User: What is the target, and where does the binder sit?

Advisor: It is UPF0235 protein VR64_06845 from Desulfobacterales. The binder, a nanobody, is modelled against helices, a strand and nearby loops. All structures and outcomes here are computed predictions, with nothing measured in a lab.

User: Here are the sequences, each numbered sequentially rather than by an antibody scheme.

Target: MFETQFTSDGVTFWVLVQPRASKKEIVGLHQDALKIKLTAPPVEGAANKQCIEVLADALERPKTTLTIIAGLTNRRKQVLVQARHGTMAAAEKEAVRQRLEYMAHPKK

Starting nanobody, the first reference: QLQLVESGGGLVQAGGSMRLSCAASRNIQFRVVGWHRQAPGKQRELVAKIYSSVIDYADSVKGRFTISRDNTKNTVYLQMNSLKVEDTAVYYCAAGPLPDTPKYWGQGTQVTVSS

What do the binder edits Asn27Pro, Arg31Glu, Leu98Thr and Tyr104Met do?

Advisor: Predicted affinity falls sharply, and no reliable pose emerges. In the reference, binder Arg31 in CDR1 forms salt bridges with target Asp57 and Glu60, while binder Leu98 in CDR3 lies against target Gln98 and Arg99. Glutamate may be repelled by those acids, though no edit is isolated.

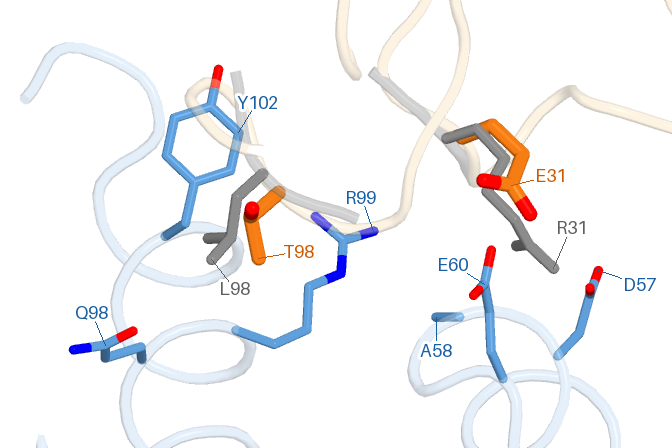
Arg31Glu and Leu98Thr overlaid on the reference pose near target Asp57, Glu60 and Arg99, with old side chains gray, new ones orange and target residues blue. Each close-up shows one of several predicted models, with close polar atoms joined by dashes; some don't hold up in repeat predictions, and the text doesn't count them.

User: What about Phe30Tyr, Val32Thr, Tyr51Lys and Val54Ile?

Advisor: This variant is predicted to be very damaging and cannot be placed with confidence. Binder Val32 and Tyr51 originally meet target Tyr102, with Tyr51 also reaching target Met103 and Pro106. A charged lysine may suit that hydrophobic patch poorly.

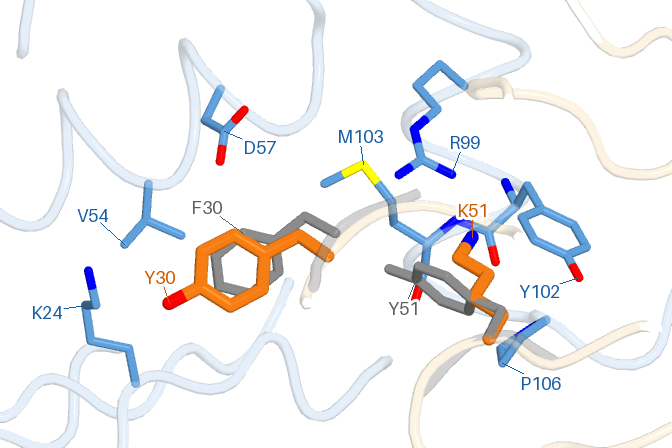
Phe30Tyr and Tyr51Lys overlaid on the reference pose near target Val54, Tyr102 and Met103.

User: And Arg31Asp alone?

Advisor: It is predicted to weaken binding greatly, leaving the pose uncertain. An acid replaces the positive partner of target Asp57 and Glu60, probably turning attraction into repulsion.

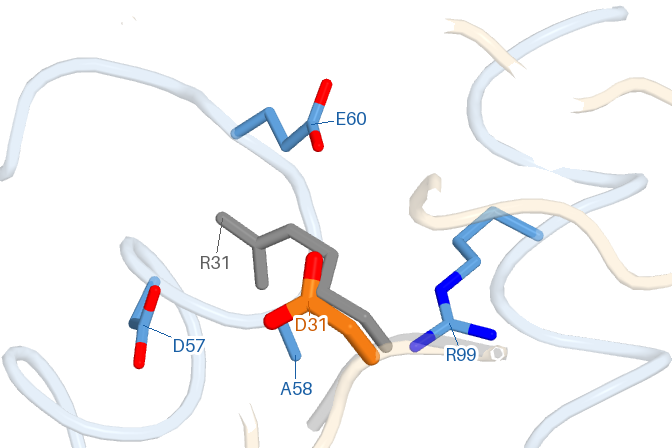
Arg31Asp overlaid on the reference pose beside target Asp57 and Glu60.

User: How do Tyr51Met and Leu98Thr fare?

Advisor: Predicted affinity falls steeply, with no dependable pose. The variant gives up the ring against target Tyr102 and Met103 and shortens the side chain against target Gln98 and Arg99. Either loss could matter.

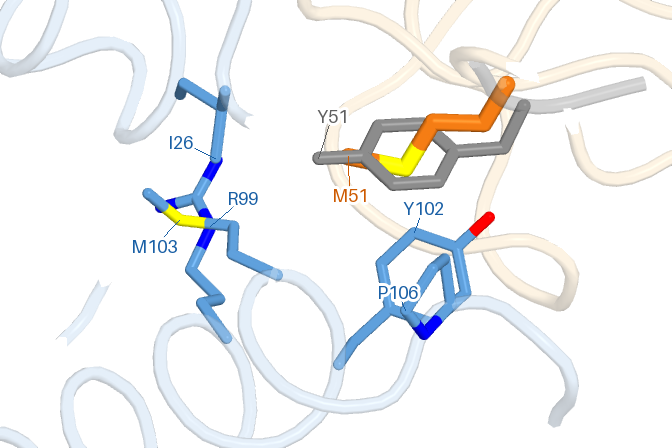
Tyr51Met beside target Tyr102, Met103 and Pro106.

User: What does Phe30Tyr do by itself?

Advisor: Predicted affinity rises, and this variant becomes the reference. The ring stays against target Ile26, Val54 and Ala58, trading target Lys24 and Glu25 for Asp57. Binder Asn27 also gains a hydrogen bond to that aspartate, which may contribute.

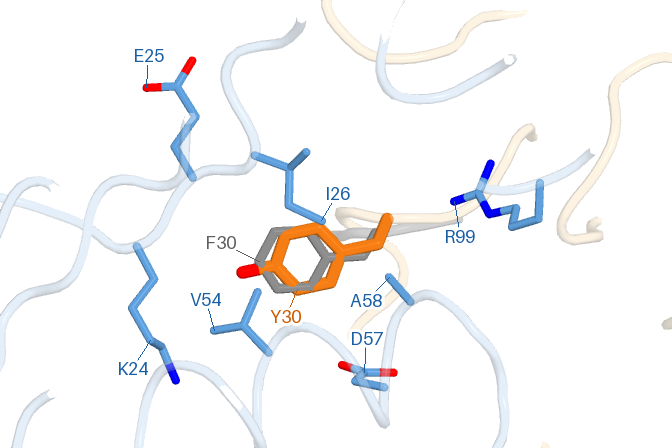
Phe30Tyr among target Ile26, Val54, Asp57 and Ala58.

User: What about Arg26Thr, Asp56Glu, Pro97Tyr and Lys103His?

Advisor: Together they are predicted to be severely damaging, and no trustworthy pose results. In the reference, binder Pro97 rests on target Arg99 and binder Lys103 pairs with target Glu60. Disturbing either might be costly.

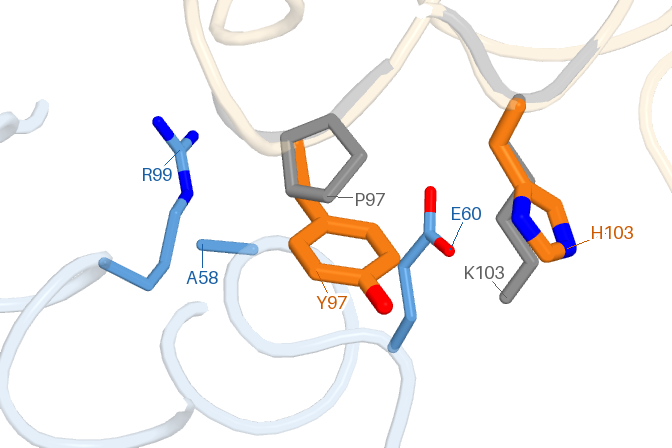
Pro97Tyr and Lys103His overlaid on the reference pose near target Glu60 and Arg99.

User: And Arg26Thr, Arg31Glu, Asp56Tyr and Pro99Leu?

Advisor: They are predicted to weaken binding greatly, with the placement unresolved. An acid again replaces the arginine facing target Asp57 and Glu60, and the proline against target Tyr102 is gone. Repulsion is plausible but not isolated.

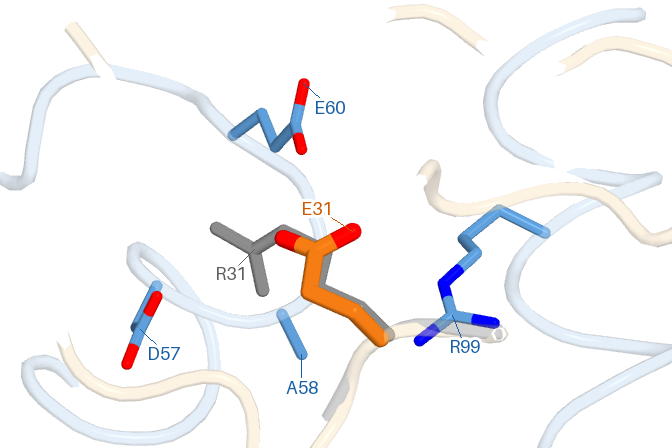
Arg31Glu overlaid on the reference pose beside target Asp57 and Glu60.

User: What happens with Tyr51Phe and Val54His in CDR2?

Advisor: Predicted affinity falls a long way. Binder Phe51 adds contacts with target Ile26 and Met103, and binder Ser52, Ser53 and His54 gain hydrogen bonds to the target strand. Binder Tyr104 loses its hydrogen bond to target Glu60, but the contacts do not readily explain so large a fall.

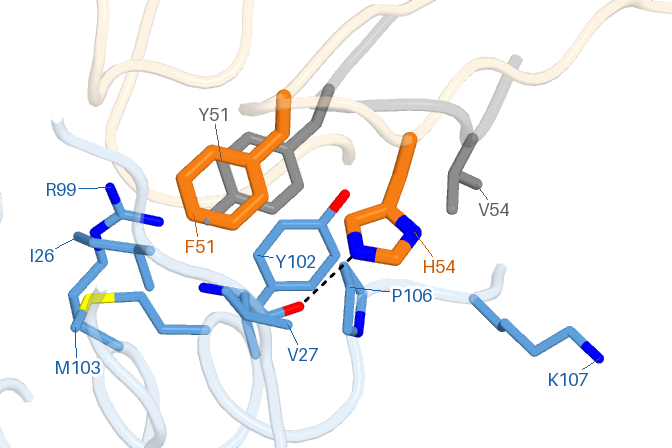
Tyr51Phe and Val54His near target Ile26, Val27, Tyr102 and Pro106.

User: How about Arg31Gly with Pro99Gln?

Advisor: The pair is predicted to be highly damaging and yields no convincing pose. Glycine cannot form the salt bridges to target Asp57 and Glu60, and both edits may loosen their loops.

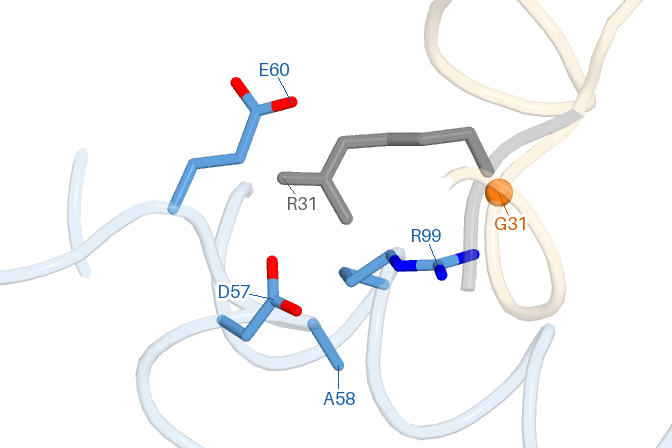
Arg31Gly overlaid on the reference pose near target Asp57 and Glu60.

User: And Tyr30Trp, Arg31Ser, Ile55Val and Tyr104Phe?

Advisor: Predicted affinity drops sharply, and the pose is unreliable. Target Glu60 loses both the arginine and the tyrosine hydroxyl as possible partners, while tryptophan may crowd the space by target Ile26 and Ala58.

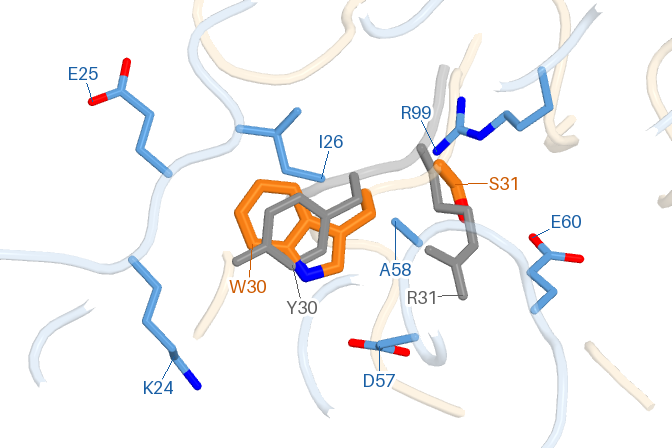
Tyr30Trp and Arg31Ser near target Ile26, Ala58 and Glu60.

User: What about Arg31Leu, Tyr51Phe, Val54His and Pro97Trp?

Advisor: This variant is predicted to strengthen binding, so all four edits enter the reference. Binder Trp97 keeps proline's contacts with target Arg99, reaches target Leu59, Ala95 and Val96, and hydrogen-bonds to target Glu60. Binder Leu31 lies against that glutamate, and the salt bridges from binder positions 31 and 103 disappear, while binder Arg26 now pairs with it.

Binder Phe51 again reaches target Ile26 and Met103, and binder His54 bonds to the backbone of target Val27. Those two edits were predicted to be very damaging as a pair, so Trp97, Leu31 or both appear to change the balance, perhaps by burying more hydrophobic surface.

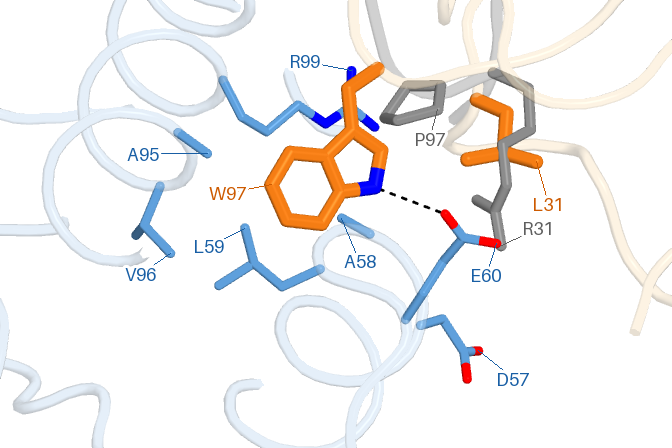
Pro97Trp and Arg31Leu among target Leu59, Glu60, Val96 and Arg99.

User: What does Tyr30Asn do?

Advisor: Predicted affinity falls heavily, without a settled pose. Small, polar asparagine probably cannot fill the ring's place against target Ile26, Val54 and Ala58.

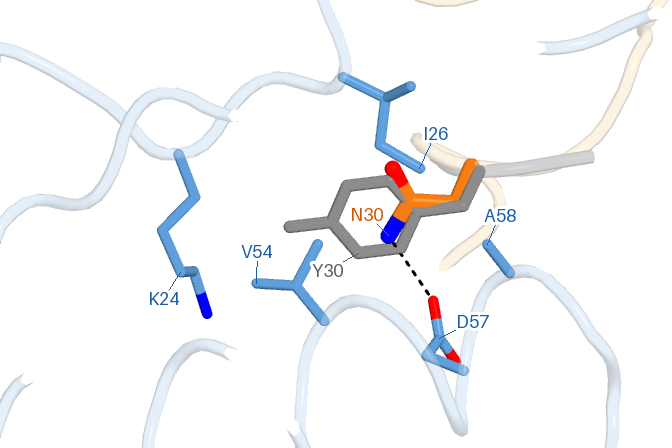
Tyr30Asn beside target Ile26, Val54 and Ala58.

User: And Ile28Val with Tyr30Phe?

Advisor: The pair is predicted to be advantageous and gives the new reference. Binder Phe30 regains target Lys24 and Glu25, and binder Gln29 recovers its hydrogen bond to that lysine's backbone. Binder position 28 makes no lasting contact before or after. Tyrosine was favored earlier, so either the preferred ring depends on its surroundings or Val28 helps indirectly.

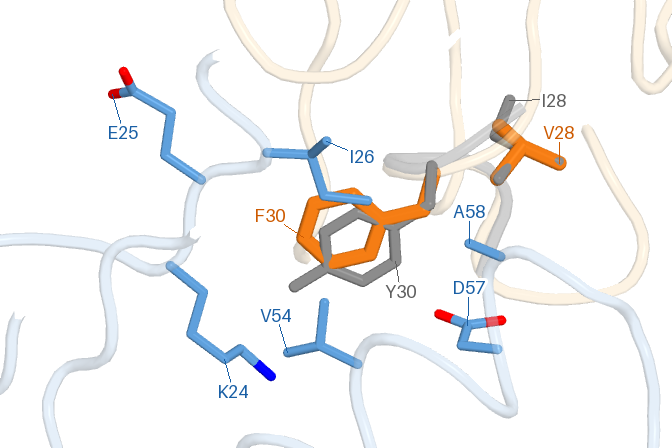
Tyr30Phe and Ile28Val near target Lys24, Glu25 and Ile26.

User: How do Phe51Trp, His54Ile, Pro99Leu and Tyr104Asn fare?

Advisor: They are predicted to weaken binding severely, leaving no credible pose. Isoleucine's side chain cannot reproduce histidine's hydrogen bonds to the backbone of target Ile26 and Val27, and tryptophan may be too bulky beside target Met103. The individual effects cannot be separated.

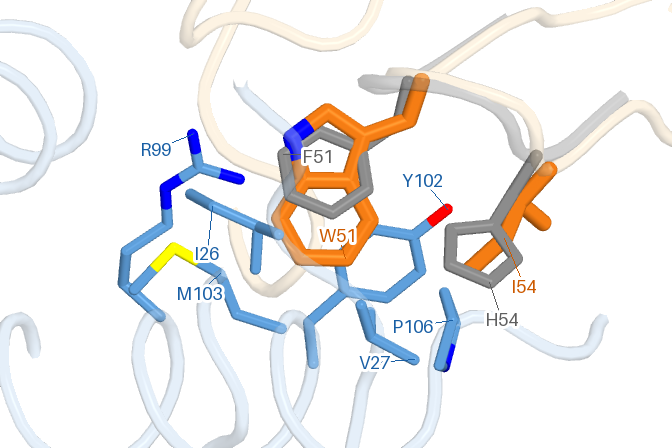
Phe51Trp and His54Ile overlaid on the reference pose near target Ile26, Val27 and Met103.

User: What about Tyr57Phe?

Advisor: It is predicted to be tolerated, with essentially no change, and the reference keeps tyrosine. Neither ring makes a persistent target contact, so the hydroxyl probably matters little.

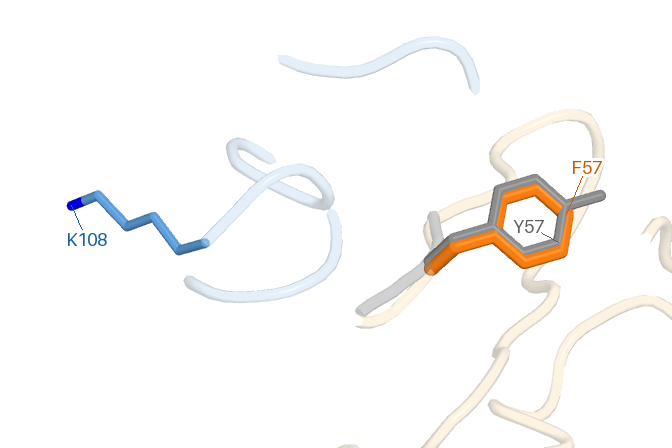
Tyr57Phe shown with target Lys108.

User: And Ser53Asn with Asp56Leu?

Advisor: Predicted affinity falls greatly. Binder Asn53 hydrogen-bonds to target Glu25 just as serine does, and binder Leu56 only grazes target Lys107, where aspartate had no stable contact. These contacts leave the fall unexplained.

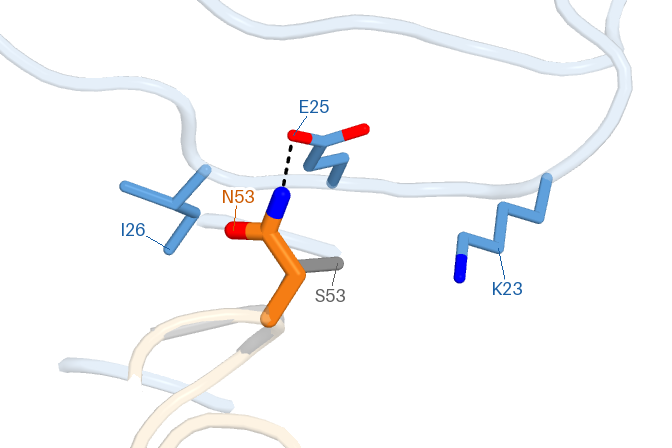
Ser53Asn beside target Lys23, Glu25 and Ile26.

User: What happens with Leu31Val and Tyr57Lys?

Advisor: This variant is predicted to be very damaging. The shorter valine only brushes target Asp57 and Glu60, and binder Lys57 finds no steady partner. Binder Arg26 gains a salt bridge to target Asp57, but binder Phe30, Phe51 and Ser52 each lose a contact, with target Arg99, Pro106 and Ile26 respectively. That suggests a looser fit across the interface.

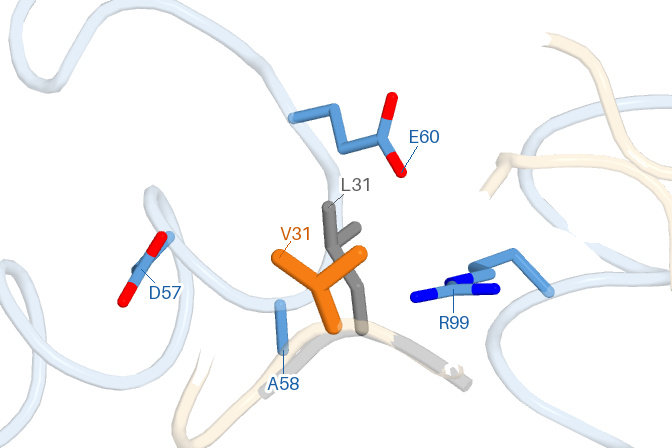
Leu31Val near target Asp57, Glu60 and Arg99.

User: And Phe30Met?

Advisor: Predicted affinity falls. Methionine keeps most of the ring's neighbors, exchanging target Glu25 for Asp57, but a flexible chain probably fills the space less well.

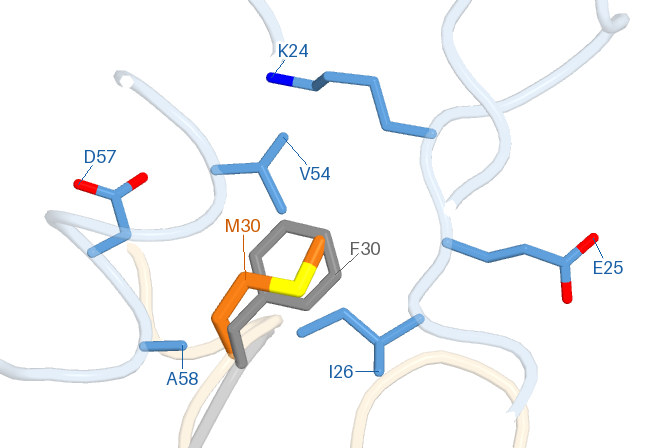
Phe30Met among target Glu25, Ile26, Val54 and Ala58.

User: Which design is best overall?

Advisor: The reference carrying Ile28Val, Arg31Leu, Tyr51Phe, Val54His and Pro97Trp, with position 30 back at phenylalanine. Its predicted affinity is far above the start's, and its interface is modelled with confidence.

Final nanobody: QLQLVESGGGLVQAGGSMRLSCAASRNVQFLVVGWHRQAPGKQRELVAKIFSSHIDYADSVKGRFTISRDNTKNTVYLQMNSLKVEDTAVYYCAAGWLPDTPKYWGQGTQVTVSS

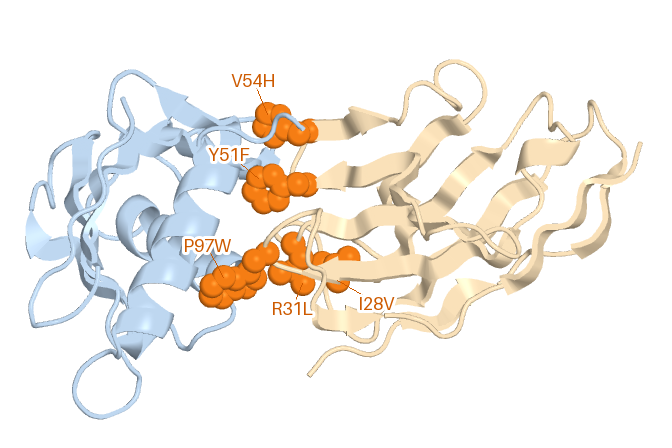
The whole final complex, with the target pale blue, the binder pale orange and side chains that differ from the start as orange spheres.

User: What does this target want from a binder?

Advisor: The predictions favor phenylalanine or tyrosine at binder position 30, against target Ile26, Val54 and Ala58. They also favor a combination: binder Trp97 against target Leu59, Val96 and Arg99, binder Leu31 against target Glu60, binder Phe51 on target Tyr102, Met103 and Pro106, and binder His54 hydrogen-bonding to the target strand alongside binder Ser52 and Ser53. Binder Arg26 and Tyr104 give target Glu60 charged and polar partners.

They disfavor an acid at binder position 31, asparagine or methionine at 30, and the Phe51 and His54 pair without its accompanying edits. Overall, they favor well-fitted rings on the hydrophobic patches, with positive charge or hydrogen-bond donors facing the target's acids.